Side-chain swaps in a minibinder for a YgiT-type zinc finger protein

The target, a YgiT-type zinc finger protein from Paenibacillaceae or possibly one domain of it, has the sequence: MRKHCHCGQMMNLGFRVVIFEGIYEINRVPIYECEDCSYYEVLPEVKTDLTDMLAKLKRERAEERIDFTERNELADLIFGIYRQWNRMETSSFEALLERQCEERINLLLDLFGCAKNLGDTAWMDDISQRLAQLSKFIKNRQLS

The starting minibinder has 63 residues: MNAAAILVATLEALMSGDPLSKKERKSALNKFMEAVEELEEEEEEEEIGDLTNENENVKIVEQ

Predicted starting complex, target first:
């Protein structure tokens, strides 16, 4: 997974720690990194989710050390592919991510039905938020 | 009603019947995505800034 840098070179996917305001340490954040000009940016696909999380942590004075893959479904999927990528021989990263995203959405919808049947509103809320995290990636795709 | 409650209510309404067909899942997800986008427009927050190493409030470091 790659993106053009403003310097004209390519940026590669990596995972880094984001430290915000010297206080909030967010681990396993997916980042585009330009090795040529040392520019880093958080993946656009999760940027809004991360900014919303940081604003909430700051407002509520909540925990200061977080694993982003535990809080964001898309980041979790990307990390799972990334850590095994050098062993994959036949699929593009983007194609595999799209397939896994569709599978995760279908699973979350099935789990939402279960949570509803149990009357577990906290679980329903959690599933709903996880689905929202994936929705930004799928807005230009159709589930077949 | 708060954002989380609206999203849960949207999913409950969309999944209140028999198991969804493939086409119905697509329609439900599209309606859910519209609800997500509408809520984000209402709850925009501008304090954080860009999440790049050019933002003085952000450091990006190796694990």
């Amino acid at each position: 997974m790659r993106k053009h840098c403003h310097c004209g070179q390519m940026m590669n996917l990596g995972f880094r720690v984001v430290i915000f305001e010297g206080i909030y340490e967010i681990n396993r954040v997916p980042i585009y990194e330009c090795e040529d000009c040392s520019y880093y940016e958080v993946l656009p696909e999760v940027k809004t989710d991360l900014t919303d999380m940081l604003a909430k942590l700051k407002r509520e004075r909540a925990e200061e050390r977080i694993d982003f893959t535990e809080r964001n479904e898309l980041a979790d999927l990307i990390f799972g592919i990334y850590r095994q990528w050098n062993r994959m021989e036949t699929s593009s990263f983007e194609a595999l991510l799209e397939r896994q995203c569709e599978e995760r959405i279908n699973l979350l919808l099935d789990l939402f039905g279960c949570a509803k049947n149990l009357g577990d509103t906290a679980w329903m809320d959690d599933i709903s938020q996880r689905l929202a995290q994936l929705s930004k990636f799928i807005k230009n795709r159709q589930l077949s | 009603m708060n954002a989380a409650a609206i999203l849960v209510a949207t999913l409950e309404a969309l999944m209140s019947g028999d198991p969804l067909s493939k086409k119905e899942r697509k329609s439900a997800l599209n309606k859910f995505m519209e609800a997500v986008e509408e809520l984000e427009e209402e709850e925009e927050e501008e304090e954080i800034g860009d999440l790049t190493n050019e933002n003085e409030n952000v450091k990006i470091v190796e694990q």

The site has two parts. The binder's first two helices lie against a helical surface that includes target Phe112, Met124, Leu131 and Ala132. Its third helix, the following loop and a short strand cover a second surface, around target Val17, Phe20, Tyr40 and Leu54.

All structures here, and all effects of swaps on binding, are computed rather than measured. Each variant is made from and compared with the baseline, the best design so far.

The first variant, F32Y with E54Q, is predicted to render the binder less potent than the starting design. Binder Phe32, in the second helix, rests on target Leu131 and Ala132, while loop residue Glu54 lies against target Tyr39. The variant cannot be placed reliably on the target, so its contacts are unknown. A tyrosine hydroxyl may be costly to bury on a nonpolar patch, but either swap could be responsible.

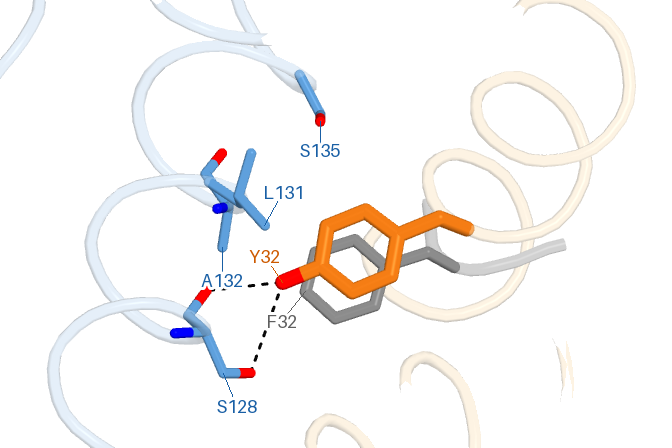
F32Y is shown near target Leu131 and Ala132, with the old side chain gray, the new one orange and target residues blue. In every panel, a dashed line is a polar contact in that particular model; a bond that most other predictions lack is treated as absent in the text.

It would seem that V58I leaves predicted affinity about where it was. Valine and isoleucine at this strand position both meet target Phe20, and the extra carbon finds no new partner. Nearby, binder Leu51 trades target Thr51 for Lys47, and binder Asn57 loses its packing against target Phe20 and Glu21. The swap is not kept.

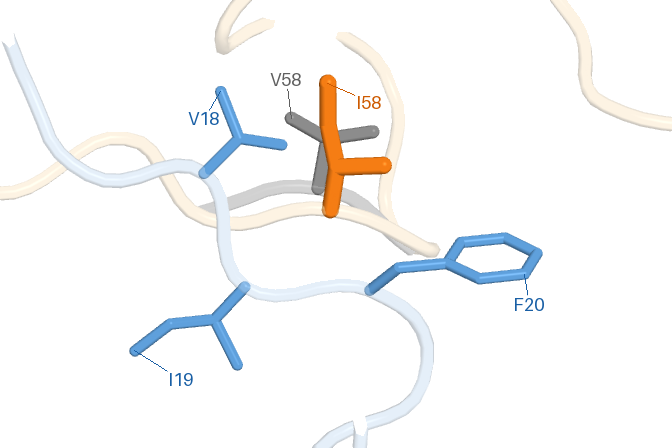
V58I is shown with target Val18, Ile19 and Phe20.

Where E45R and I60V are made together, computed affinity slips. Binder Glu45, in the third helix, has no consistent partner, whereas Ile60 in the strand nestles among target Arg16, Ile31 and Tyr40. No dependable model of the new complex emerges. The shorter valine may underfill that space, although the charge reversal could also matter.

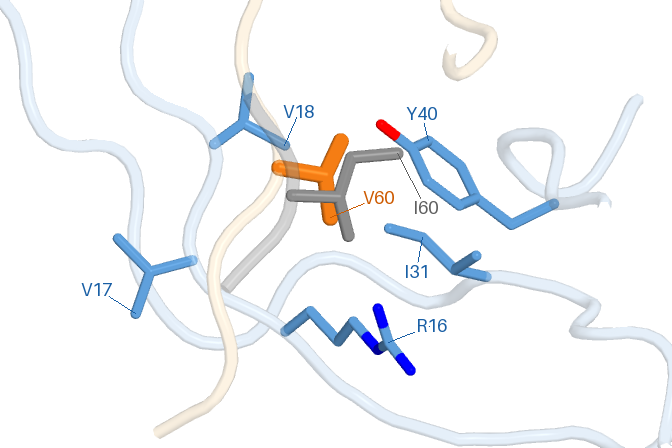
I60V is shown among target Arg16, Ile31 and Tyr40.

S16E with N53Y is also expected to make the binder less potent. Binder Ser16, in a loop, only grazes target Lys116. Binder Asn53, in another loop, lies against target Tyr39 and Tyr40 and hydrogen-bonds to the backbone of Ser38 and Tyr40. The variant's placement is uncertain and the swaps are not separated, but a bulky tyrosine is unlikely to reproduce the bonds of a small amide.

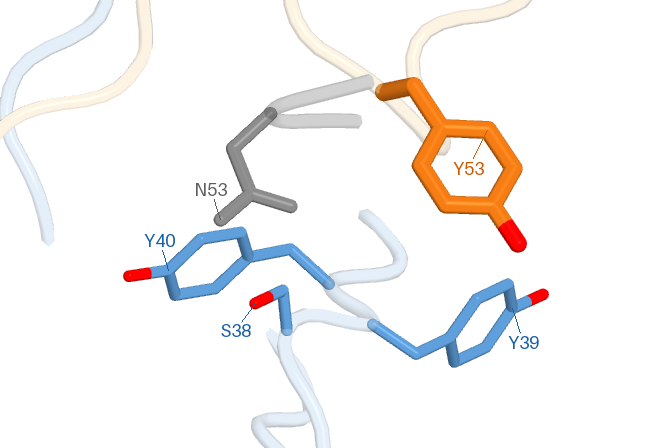
N53Y is shown beside target Ser38, Tyr39 and Tyr40.

K59Q appears to leave predicted affinity higher, and this variant becomes the baseline. Both lysine and glutamine at this strand position pair with target Ile19 through a main-chain hydrogen bond. The only other difference is that binder Leu51 loses contact with target Thr51, so the contacts do not explain the gain.

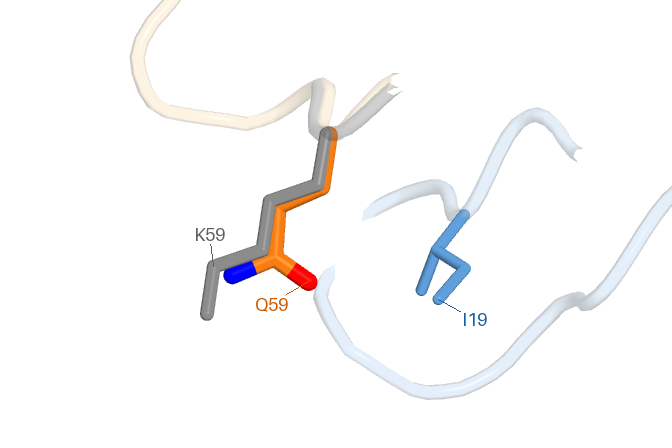
K59Q is shown next to target Ile19.

Where A4E and N57R are combined, modelled affinity is roughly preserved, and the baseline stands. In the first helix, Ala4 brushes target Asp125 and Gln129, and the longer glutamate settles against Gln129. In the loop before the strand, Arg57 retains asparagine's contacts with target Phe20 and Glu21 and adds a salt bridge to Glu21. It also approaches the positive charge of target Lys58, and binder Met33 loses touch with target Ile138. Gains and costs may cancel.

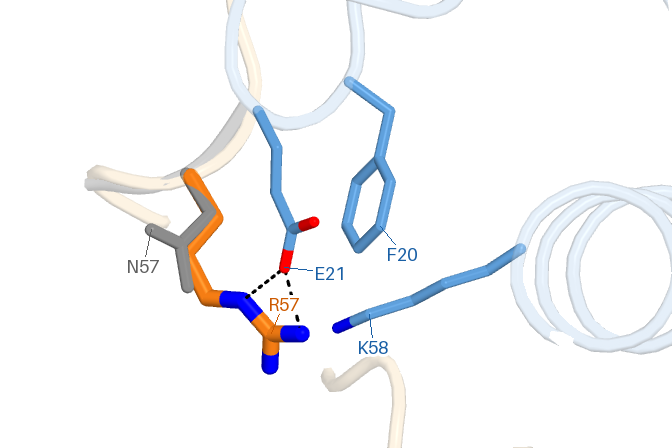
N57R is shown with target Phe20, Glu21 and Lys58.

Pairing N57R with L29F is predicted to render the binder more potent, and both swaps enter the baseline. In the second helix, Leu29 touches target Ile105, while the larger phenylalanine also reaches Leu131 and Ser135. Arg57 again bridges to target Glu21, close to Lys58. Broader coverage of a largely nonpolar surface plausibly helps, but neither swap is tested alone, so the credit belongs to the pair.

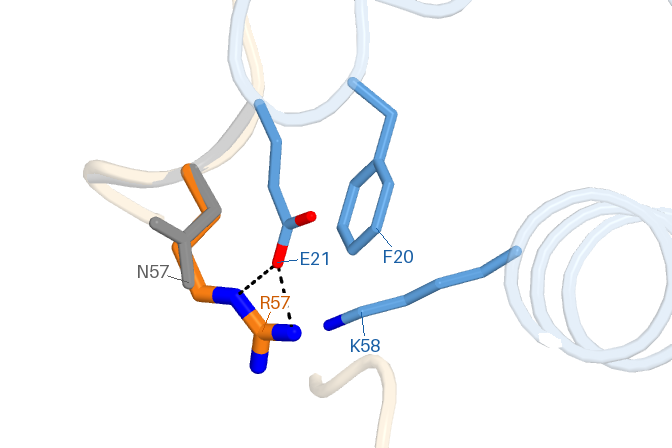
N57R, here made with L29F, is shown near target Phe20, Glu21 and Lys58.

It would seem that V61L leaves computed affinity lower. Binder Val61, in the strand, lies on target Val17 and shares a backbone hydrogen bond with it. Leucine keeps both interactions and also touches target Ile19, so the contacts alone do not explain the loss. One possibility is that valine, branched at its beta carbon, better supports an extended strand.

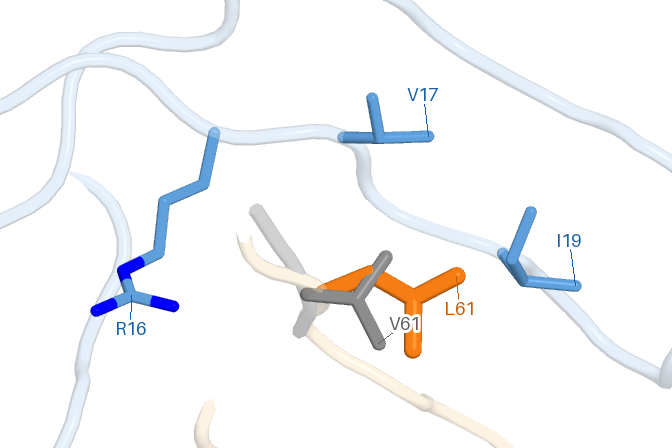
V61L is shown with target Arg16, Val17 and Ile19.

Where E54D accompanies V61L, predicted affinity falls sharply. Binder Glu54 rests on target Tyr39, which the shorter aspartate hardly reaches. Leu61 keeps its backbone bond, but its packing moves from target Val17 to Ile19. Binder Ile48 also loses target Leu54, and binder Val58 loses target Phe20, suggesting that the pair loosens this whole part of the interface.

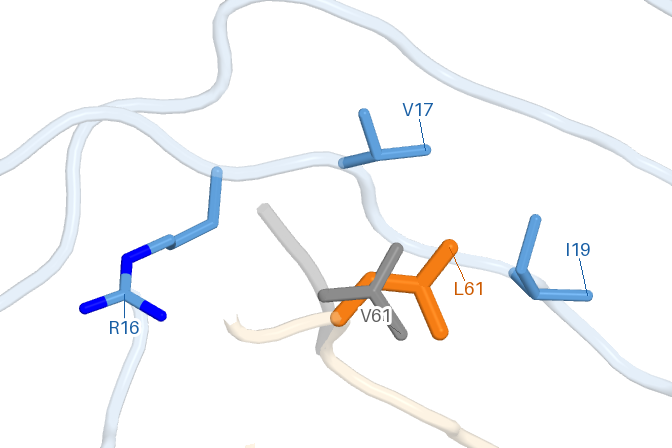
V61L, here made with E54D, is shown near target Arg16, Val17 and Ile19.

V58I with V61L is expected to make the binder less potent than the baseline. Ile58 adds target Val18 to its contact with Phe20, Leu61 adds target Ile19 to Val17, and binder Leu51 gains target Lys47. Binder Ile48, however, loses target Leu54 and Ala55. A bulkier strand may win its contacts at the expense of the third helix.

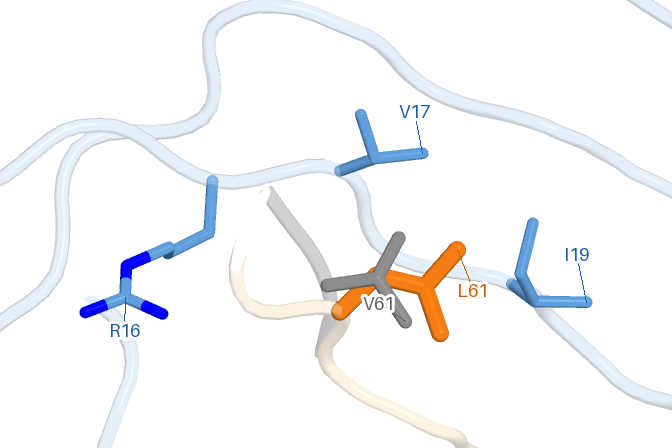
V61L, here made with V58I, is shown beside target Arg16, Val17 and Ile19.

V36E with E45S appears to leave modelled affinity lower. Like valine, Glu36 in the second helix touches target Ala132, and it adds a hydrogen bond to Ser135 and a salt bridge to Lys139. Ser45 settles on target Thr51, which glutamate only skims, and binder Glu12 gains a backbone hydrogen bond with target Lys116. These additions may not repay the cost of stripping water from a carboxylate beside Ala132, though the serine's share is unknown.

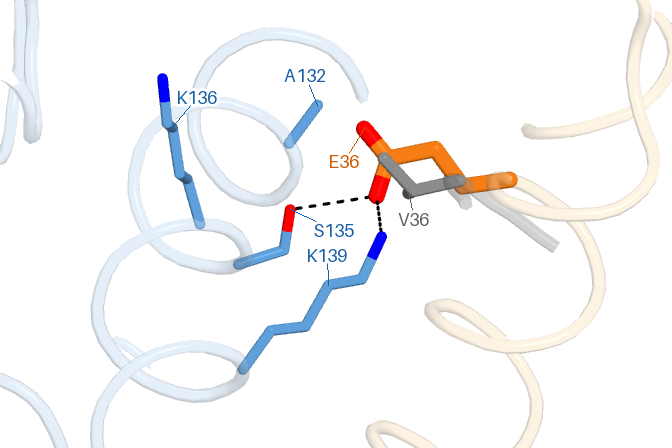
V36E is shown with target Ala132, Ser135 and Lys139.

Where E12F is made, computed affinity slips. Glu12, in the first helix, lies against target Phe112 and Met124. Phenylalanine keeps Met124 but exchanges Phe112 for Lys116, with which binder Met15 gains a backbone hydrogen bond. The ring may fit less well than the flexible glutamate, whose methylene groups can pack while its charge stays in water.

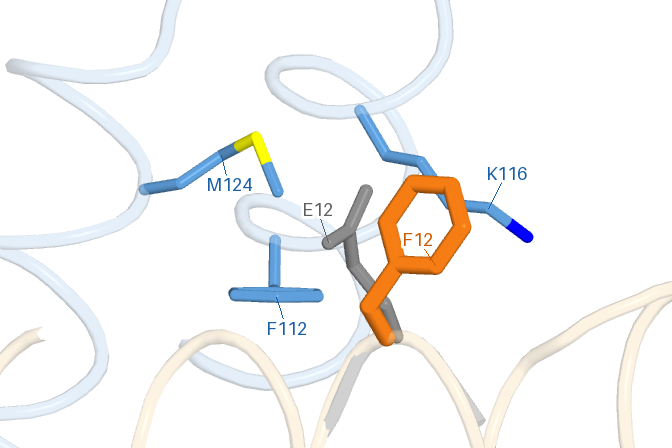
E12F is shown among target Phe112, Lys116 and Met124.

F32E is predicted to render the binder less potent. Phenylalanine covers target Leu131 and Ala132, whereas glutamate holds no lasting contact, and the binder shifts position. Its Leu7 takes over that patch, its Val8 leaves target Met124 and Asp125, and its Leu11 trades target Phe112 for Leu109. The ring probably helps to seat both helices.

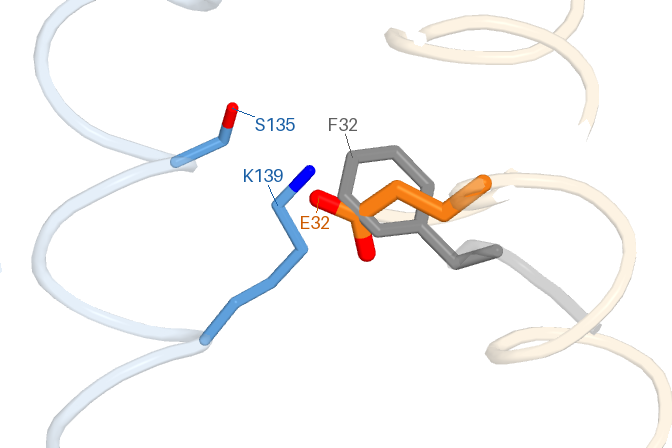
F32E is shown near target Ser135 and Lys139, with the old binder laid onto the new pose.

It would seem that R57D leaves predicted affinity lower. Aspartate keeps the backbone bond to target Glu21 but loses arginine's salt bridge and its packing against Phe20 and Glu21. Farther away, binder Glu40 gains a salt bridge to target Lys136, and binder Glu44 loses one to target Arg59. A short acid probably suits the neighborhood of Glu21 poorly, even though it removes the repulsion from target Lys58.

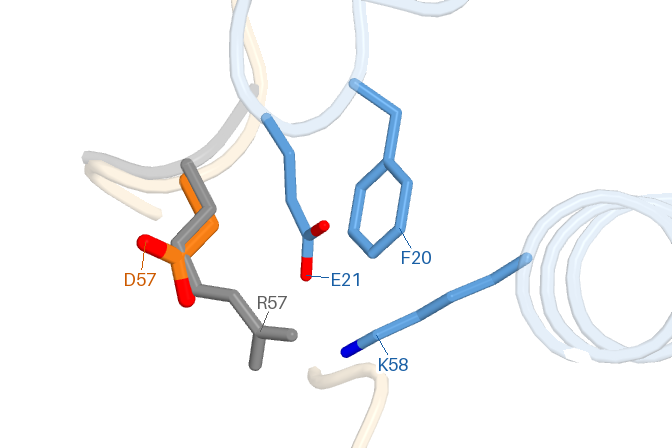
R57D is shown with target Phe20, Glu21 and Lys58.

Where M33A is made, computed affinity climbs steeply, and the variant becomes the baseline. Met33, in the second helix, presses on target Ser135 and Ile138, while alanine scarcely reaches Ser135. Binder Glu40 gains a salt bridge to target Lys136 and binder Gln63 a hydrogen bond to the backbone of target Arg28, although binder Met15 loses target Phe112. Removing a long, flexible side chain may let the helix settle more comfortably, but the contacts only partly explain so large a gain.

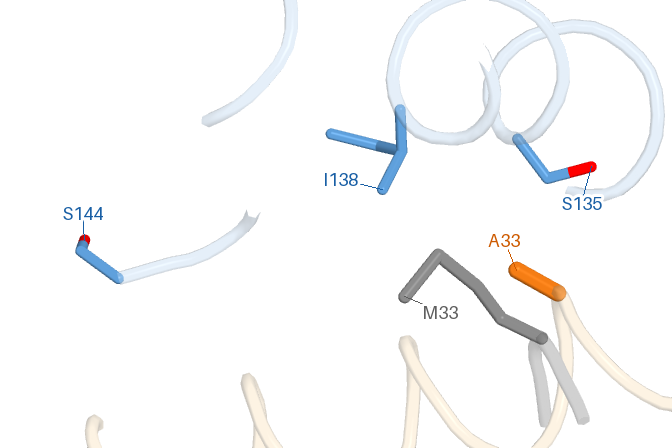
M33A is shown near target Ser135, Ile138 and Ser144.

E45R with V61L is expected to leave the binder about as potent as the baseline, and neither swap is kept. Glu45 now hydrogen-bonds to target Thr48, and arginine replaces this with a salt bridge to target Asp52. Leu61 keeps its backbone bond but moves its packing from target Val17 to Ile19, and binder Val58 loses target Phe20. The salt bridge may offset a cost of leucine, or the new baseline may tolerate leucine better.

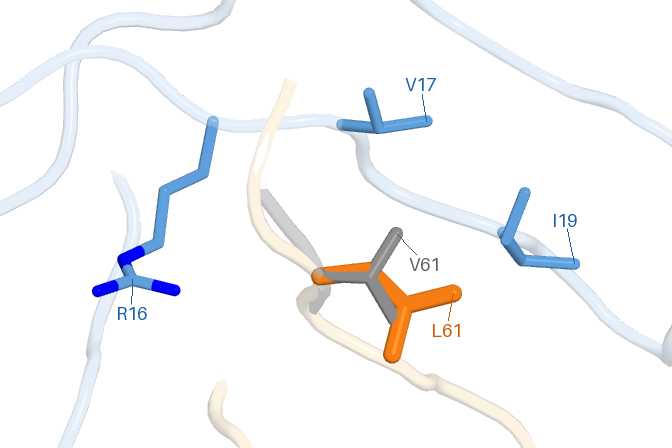
V61L, here made with E45R, is shown with target Arg16, Val17 and Ile19.

E62P appears to leave modelled affinity where it was, and is not carried forward. Just beyond the strand, glutamate and proline alike only brush target Arg16 and Val17. Binder Gln63 gains a hydrogen bond to the backbone of target Val17, without evident benefit. So lightly engaged a position seems able to accept even a rigid proline.

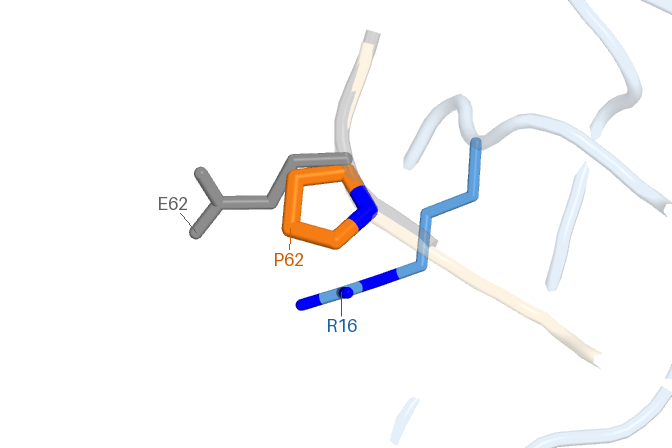
E62P is shown beside target Arg16.

Where F32E and E37R are made together, predicted affinity drops steeply. Glu32 again gives up target Leu131 and Ala132. In the same helix, Arg37 lies against target Lys139 as glutamate does, but now sets a positive side chain beside a lysine. Binder Val8 loses target Met124 and Asp125, and binder Arg25 loses its bond to the backbone of target Asn106, while binder Glu45 gains a salt bridge to target Lys47. The charge reversal may compound the loss of the ring.

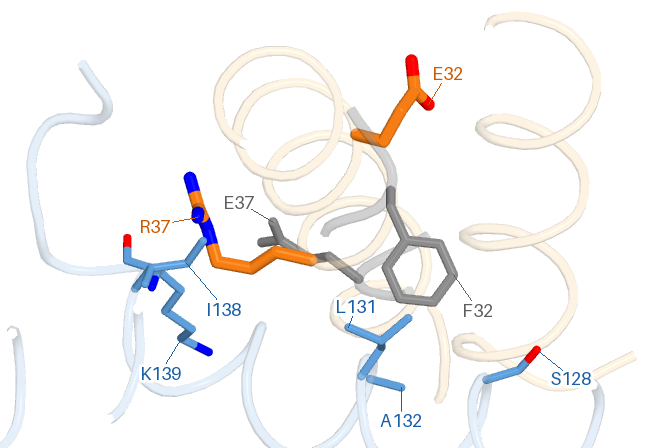
E37R and F32E are shown with target Leu131, Ala132, Ile138 and Lys139.

The best design overall carries L29F, M33A, N57R and K59Q, and is predicted to bind far better than the start, with a confidently modelled interface. Its sequence is: MNAAAILVATLEALMSGDPLSKKERKSAFNKFAEAVEELEEEEEEEEIGDLTNENERVQIVEQ

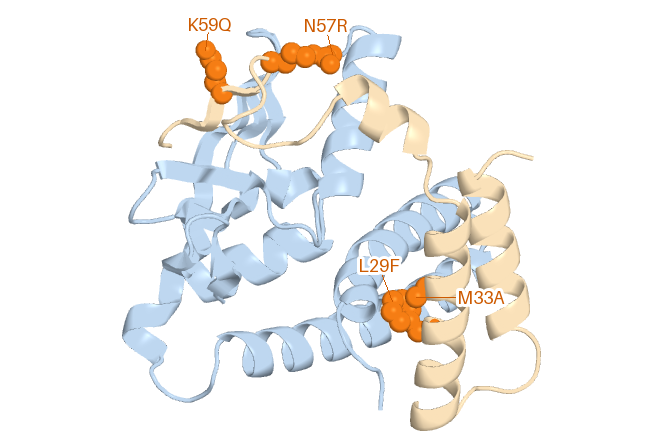
The final complex is shown with the target pale blue, the binder pale orange and the side chains that differ from the start as orange spheres.

On the target's helical surface, the predictions favor nonpolar side chains at binder positions 8, 11, 15, 29, 32 and 36. Phe32 over target Leu131 and Ala132 has the clearest support, with Phe29 alongside it and a small alanine at position 33. Glutamate is preferred to phenylalanine at position 12, and binder Arg25 and Glu40 pair with target Asp110 and Lys136.

On the second surface, the favored design packs with Ile48, Leu51 and Ile60, bonds to the target backbone through Asn53, and sets Arg57 beside target Glu21. Its strand pairs with the target's through Gln59 and Val61. The predictions argue against acids at positions 32 and 57, generally against leucine at 61, and against adding bulk merely to make more contacts.